# Nanobody edits against a DUF732 protein

The target is a DUF732 domain-containing protein from Mycobacteriaceae, possibly a single domain of it.

Target sequence: MCLALGMVCLGGAATAAADDADYLYDLSNAGIGGPPDQLLQVGRGTCGRPRDASIAEISQSTALAEGDAAFLYDSAARFLCQ

Starting nanobody, numbered sequentially: QVKLEESGGGLVQAGGSLRLSCAASERTSSIYVMAWFRQAPGAEREFVAVISLREDYTYYADSVKGRFTISRDNAKVTVYLQMNNLKREDTAVYFCAVAVRSPFYSPNQNYDYWGQGTQVTVSS

The predicted pose of the binder on its target:
């Protein structure tokens, strides 16, 4: 919490939107695309779950190759699952 | 089944330009993305560019960024590849491909339908 010096810290939605944008940008740079809300749903669904099993599930549900599913998992872990 | 027809290939001098077209047949409402790949003799097929037909998204291989532009005709299921500043290493058969099963896409995914290809030859 930012409580000093007249600063007002607005958490939640603004921080989540920046993390969402960073995740989507990371995927776009790797050539991975799709509807943004569906990409975010897939990414958030992986949080705290085992990597190898999640990669297989992502690949099956999205039809992405396993290498791209792995990239998605790792990007979600970095930006969405904090 | 979607049938794809590529056109616009040919012989061009290095530094020159060509524009490829890919037209899809009757199943326009089921196509999410269209892509270009190329294959030189003795090489594996290589991703070139992809465009979404549903969203405002394109992606290019590093080897063609700044030189090639993928675009689409909003009224038709047709995509174009404008190839500028062509180099001898761009010589290949260029293939159009489409994905119809999923709204997600990447250079590495298995595309559902492929064209027969059009030859591009860049001379010195």
């Amino acid at each position: 919490m930012c409580l000093a010096l007249g600063m007002v810290c607005l958490g939640g939605a603004a921080t989540a939107a920046a993390d969402d944008a960073d995740y989507l940008y990371d995927l776009s740079n790797a050539g991975i695309g799709g509807p943004p809300d569906q990409l975010l749903q897939v990414g958030r669904g992986t949080c705290g779950r085992p990597r190898d099993a999640s990669i297989a599930e992502i690949s099956q549900s999205t039809a992405l190759a396993e290498g791209d599913a792995a990239f998605l998992y790792d990007s979600a872990a970095r930006f969405l699952c904090q | 089944q979607v049938k794809l027809e590529e056109s616009g290939g040919g012989l061009v001098q290095a530094g020159g330009s060509l524009r490829l077209s890919c037209a899809a047949s009757e199943r326009t409402s089921s196509i999410y993305v269209m892509a270009w790949f190329r294959q030189a003799p003795g090489a594996e097929r290589e991703f070139v560019a992809v465009i979404s037909l549903r969203e405002d998204y394109t992606y290019y291989a590093d080897s063609v960024k700044g030189r090639f532009t993928i675009s689409r005709d909003n009224a038709k299921v047709t995509v174009y590849l404008q190839m500028n500043n062509l180099k001898r290493e761009d010589t290949a058969v260029y293939f159009c491909a489409v994905a119809v099963r999923s709204p997600f896409y990447s250079p590495n995914q298995n595309y559902d339908y492929w064209g027969q290809g059009t030859q591009v030859t860049v001379s010195s």

The structures and binding outcomes here are all predictions, with no affinity measurements behind them.

## The rim of the interface

The first mutant combined Y57H in CDR2 with Q109R in CDR3, and computed binding went up. Y57 had rested against target G33, whereas histidine found no consistent partner. Position 109 still only grazed the target, now at T62, A63 and D68. Arginine may suit the acidic D68, but neither edit was tested alone. Both entered the running best.

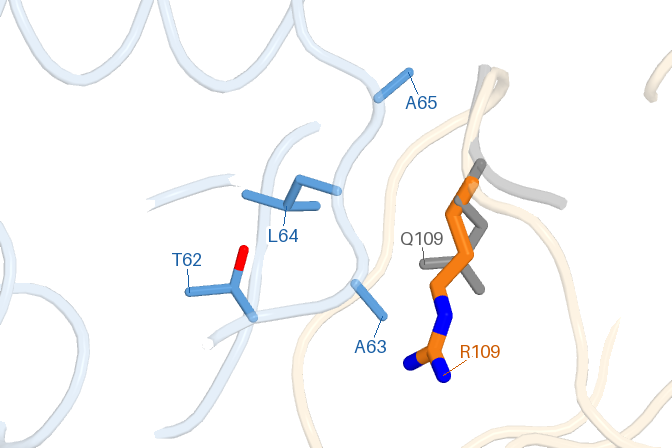
Q109R near target T62, A63, L64 and A65, with the old side chain gray, the new one orange and target residues blue, as in all close-ups. In every panel, a dashed line is a polar contact in that particular model; the text goes by what most predictions agree on, which may be fewer bonds.

## The CDR3 tip and the edge of CDR2

S102L with F104L was predicted to weaken binding severely. Binder S102 had hydrogen-bonded to the backbone of target T62, while F104 lay against target Q38, L39, T62 and L64. Leucine offers neither a hydroxyl nor a broad ring, and the mutant could not be placed reliably on the target. The pair was dropped.

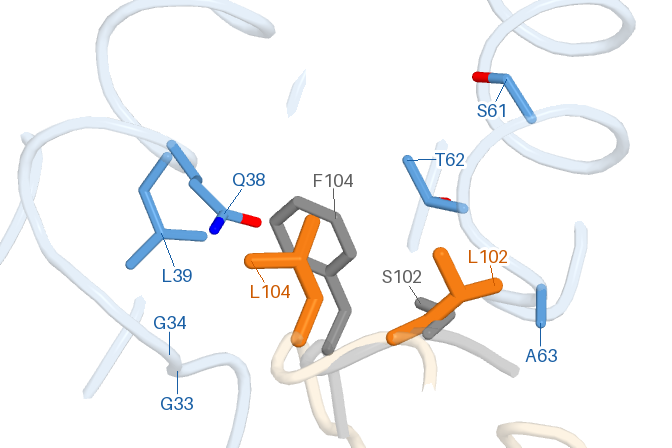
F104L and S102L with target Q38, L39, S61, T62 and their neighbours.

The predicted effect of E55G was negative, so glutamate stayed. Binder E55 had only brushed target P35, and glycine made no lasting contact. So light a touch hardly explains the loss; glycine may also have loosened CDR2.

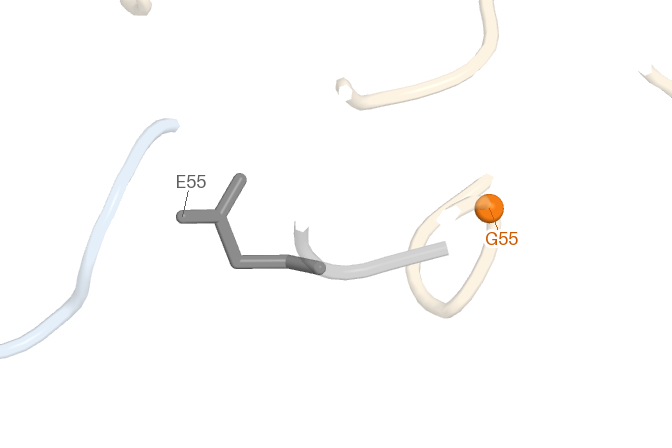
E55G, with the old binder laid onto the new pose and no target residue close enough to draw.

Computed binding fell sharply with F104M and Y105V, which were discarded. Methionine reached the same target residues as phenylalanine, and valine kept tyrosine's packing and backbone hydrogen bond with target G33. Elsewhere, binder S102 and R109 gained packing, while Y59 lost it at target A30 and S106 at target D68. Keeping the same partners was not enough, perhaps because aromatic rings cover this surface more fully.

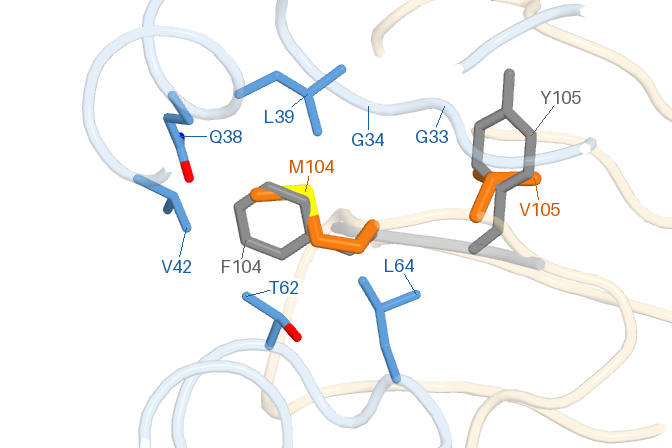
F104M and Y105V among target residues including G33, Q38, L39, T62 and L64.

P103Q with Y105N also had a strongly negative predicted effect and was set aside. Binder P103 had sat against target P35, and Y105 against target G33, but the mutant gave no dependable pose. Flexible polar side chains probably replace these rings poorly.

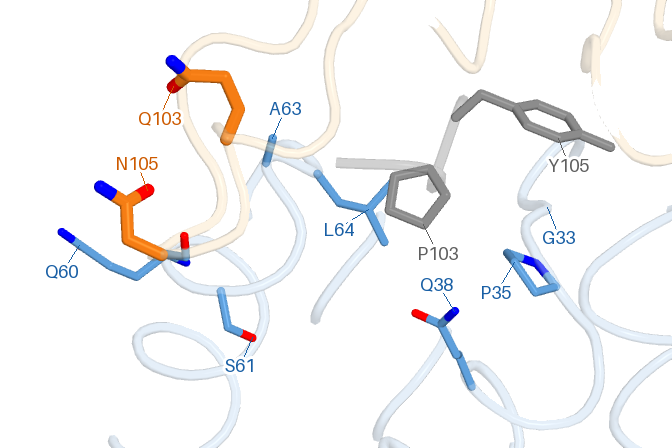
Y105N and P103Q laid onto the earlier design's pose, near target G33, P35 and Q38.

On its own, P103L was predicted to weaken binding. Leucine still touched target P35, so the contacts leave the loss unexplained. Proline, which was retained, restricts the backbone and may hold the CDR3 tip in shape.

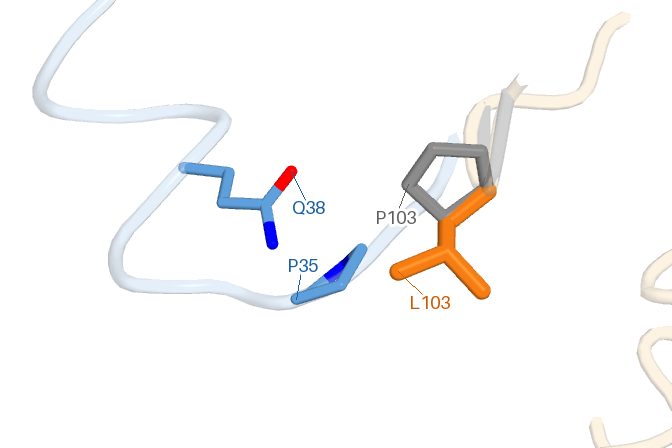
P103L beside target P35 and Q38.

## Around target D68 and T62

With E55R and S106D, computed binding dropped steeply, and neither was kept. Binder E55 had skimmed target P35, while S106 had nestled against target I32 and D68 and hydrogen-bonded to D68. The mutant's placement was uncertain. An aspartate facing another aspartate would plausibly be repelled, although this pair alone could not assign the blame.

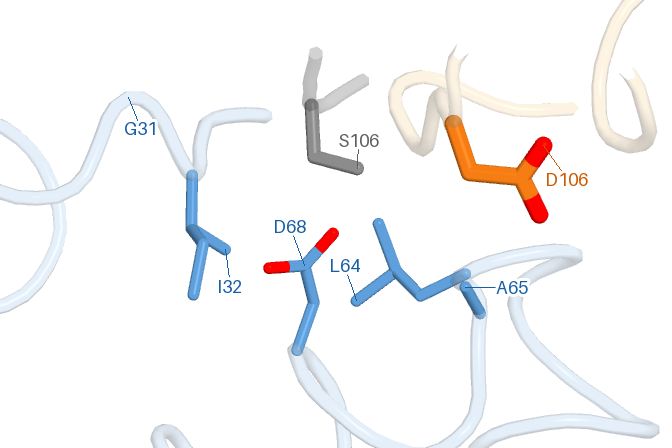
S106D laid onto the earlier design's pose, near target I32, L64, A65 and D68.

Next came S102Y with N108G, which was predicted to strengthen binding. Tyrosine traded serine's hydrogen bond for packing across target S61, T62 and A63. Binder N108 had been in only faint contact with target A65 and D68, whereas glycine hydrogen-bonded to D68 through its backbone. Binder Y105 also gained target G31, and F104 lost target L64. Broader coverage at 102, a closer backbone approach at 108, or both could explain the gain. The pair joined the running best.

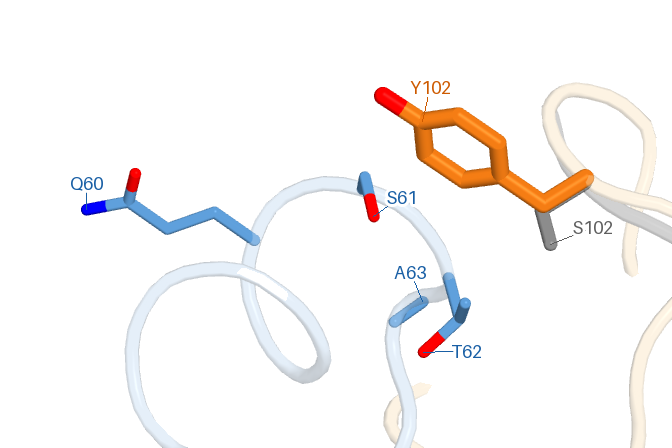
S102Y alongside target Q60, S61, T62 and A63.

## Along the target's glycine-rich loop

Y59S with G108F sent computed binding far down and was rejected. Binder Y59 had covered target A30 and G31, which serine no longer held. Phenylalanine at 108 lost the backbone bond to target D68 and merely skirted it and A65. Binder Y105 also shifted from target G31 toward G34, and R109 gained target L64. The mutant seems to have removed a useful ring in one place and added unhelpful bulk in another.

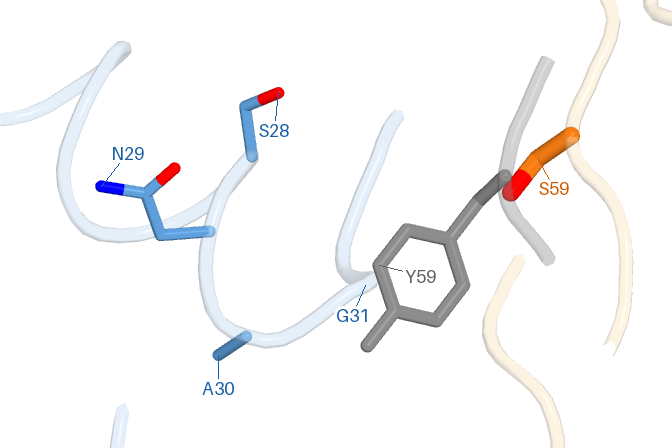
Y59S opposite target S28, N29, A30 and G31.

The predicted effect of Y105H with G108P was heavily negative, leaving the running best unchanged. Binder Y105 had lain over target G31 and G33, and G108 had bonded to target D68; no trustworthy pose remained. Proline lacks the backbone NH that glycine probably donated to D68, and histidine is smaller and more polar than tyrosine.

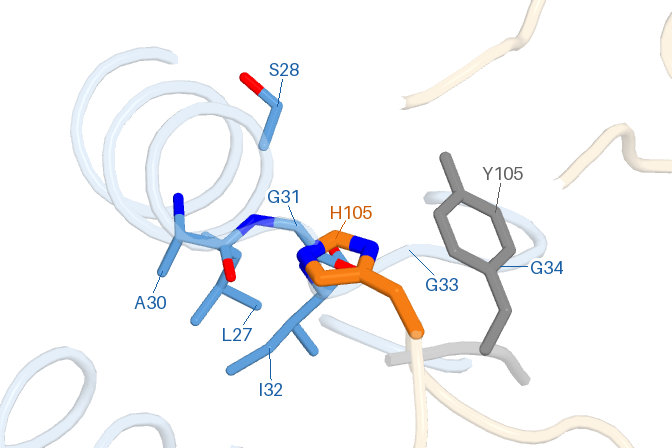
Y105H laid onto the earlier design's pose, along target L27, S28 and A30 to G34.

E55M with F104L was predicted to weaken binding greatly and was not adopted. Methionine extended the contact at binder position 55 from target P35 to G34 and P36 as well. Leucine kept target L39 and T62, lost Q38, and added G34 and L64. Binder P103 picked up target Q38 and Y105 picked up G34, but Y102 left target S61 and Y105 left G31. Losing the F104 ring may have resettled CDR3 into a poorer fit, though E55M could have contributed.

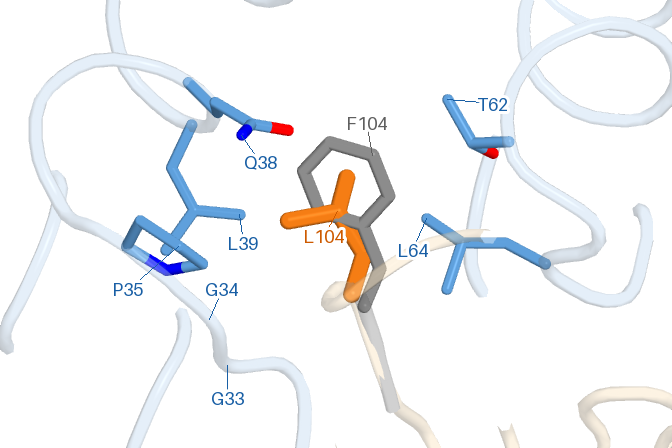
F104L among target residues including G34, Q38, L39, T62 and L64.

## The CDR3 backbone and its polar contacts

S106Y alone lowered computed binding drastically, so serine remained. The small serine had fitted against target I32 while hydrogen-bonding to target D68, and with tyrosine the complex could not be modelled with confidence. Tyrosine also has a hydroxyl, but carries it on a long, bulky ring that probably does not fit here.

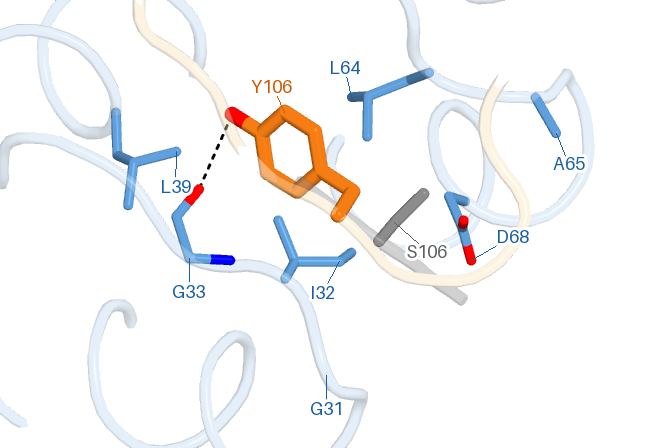
S106Y with target I32, L64, D68 and surrounding residues.

For Y105P, the predicted effect was again strongly negative, and tyrosine stayed. Binder Y105 had covered target G31 and G33 and paired with G33 backbone to backbone. No reliable pose emerged with proline, which removes both the aromatic ring and a backbone NH. Glycines leave their backbone exposed, so this target loop likely favors a flat side chain and an available main chain.

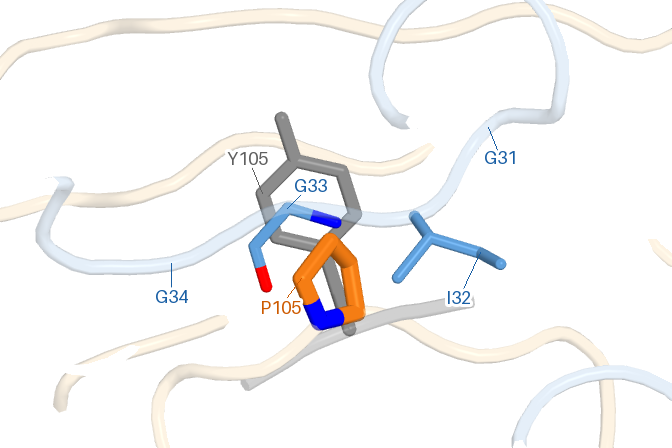
Y105P laid onto the earlier design's pose, beside target G31, I32, G33 and G34.

Computed binding went down a long way with F104Q and N110V, and both were abandoned. Binder F104 had contacted target Q38, L39 and T62, while N110 formed a backbone hydrogen bond with target A63. The mutant had no convincing placement. Glutamine is probably too polar for the patch around target L39, and the branched valine may have disturbed the backbone pairing.

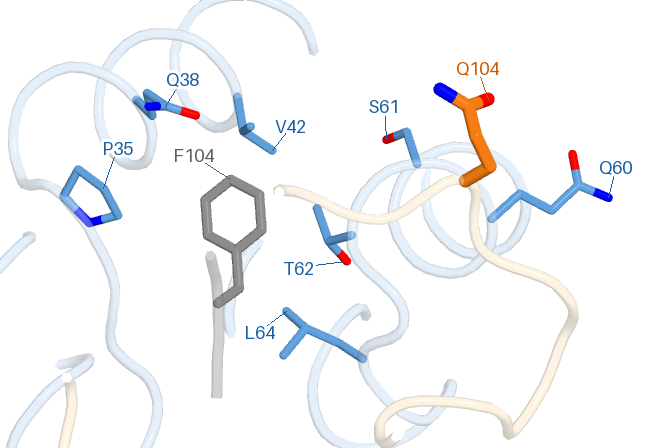
F104Q laid onto the earlier design's pose, near target Q38, V42, T62 and L64.

## CDR1 and CDR2

V33A, in the binder's CDR1, was predicted to strengthen binding and was carried into the running best. Neither valine nor alanine made persistent contact with the target. However, binder G108 gained a backbone-to-backbone hydrogen bond with target A65, while Y105 lost target G31. The effect was presumably indirect, with the smaller side chain letting CDR3 settle differently.

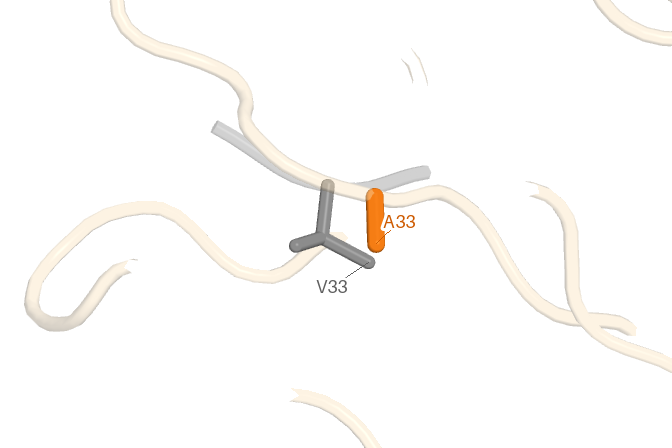
V33A, with no target residue close enough to draw.

E55R by itself left computed binding essentially unchanged and was not kept. The contact at binder position 55 moved from target G34 to P36, and reversing the charge mattered little. This points to S106D as the likelier problem in the earlier pair, although the running best had changed since then.

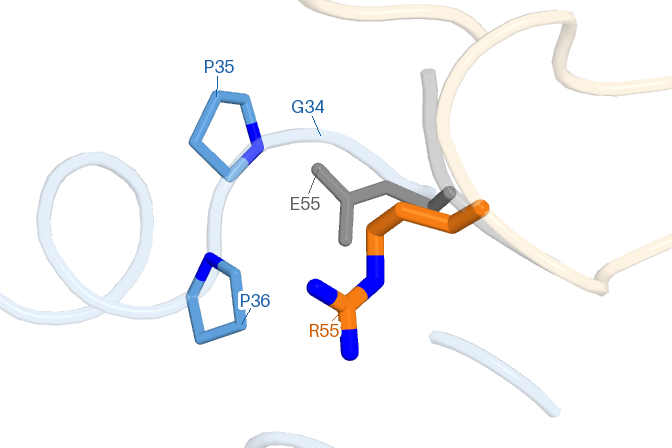
E55R near target G34, P35 and P36.

## What this target wants

The best design overall carried V33A, Y57H, S102Y, N108G and Q109R. Its predicted binding was far stronger than the starting nanobody's, and its interface was modelled with confidence.

Final sequence: QVKLEESGGGLVQAGGSLRLSCAASERTSSIYAMAWFRQAPGAEREFVAVISLREDHTYYADSVKGRFTISRDNAKVTVYLQMNNLKREDTAVYFCAVAVRYPFYSPGRNYDYWGQGTQVTVSS

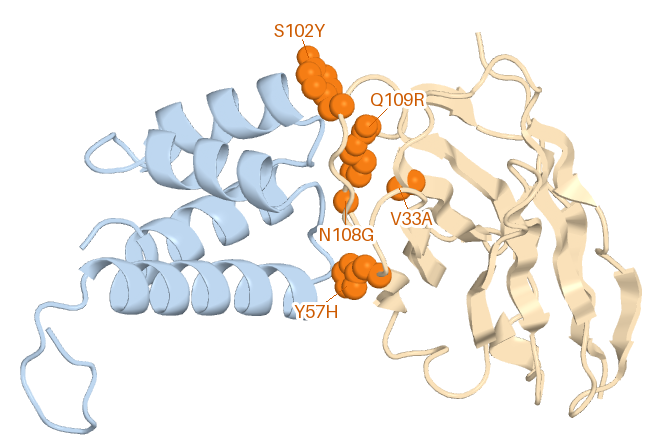
The final complex, with the target pale blue, the binder pale orange and side chains that differ from the start as orange spheres.

The predictions favor an interface carried by binder CDR3 positions 102 to 110. They favor aromatic rings at 102 against target S61 and T62, at 104 against target Q38, L39 and T62, and at 105 over target G33. The support for 102 and 104 comes only from paired edits. Proline suits binder position 103, beside target P35, and P107 touched target G31 but was never varied.

Near target D68, the predictions favor small binder residues: serine at 106 for its hydroxyl and glycine at 108 for its backbone. Binder positions 105, 108 and 110 should remain able to pair with the backbone of target G33, A65 and A63, respectively.

Around this core, the favored binder has Y59 over target A30 and G31, R109 against target A63 and L64, and a small alanine at 33. Its H57 hydrogen-bonded to target S28 in the final model, while position 55 accepted either charge.

The predictions argue against bulk at binder position 106, proline at 105, leucine at 103 and glycine at 55. Less directly, they also disfavor a negative charge facing target D68, phenylalanine or proline at binder position 108, and giving up the rings at 59, 104 or 105.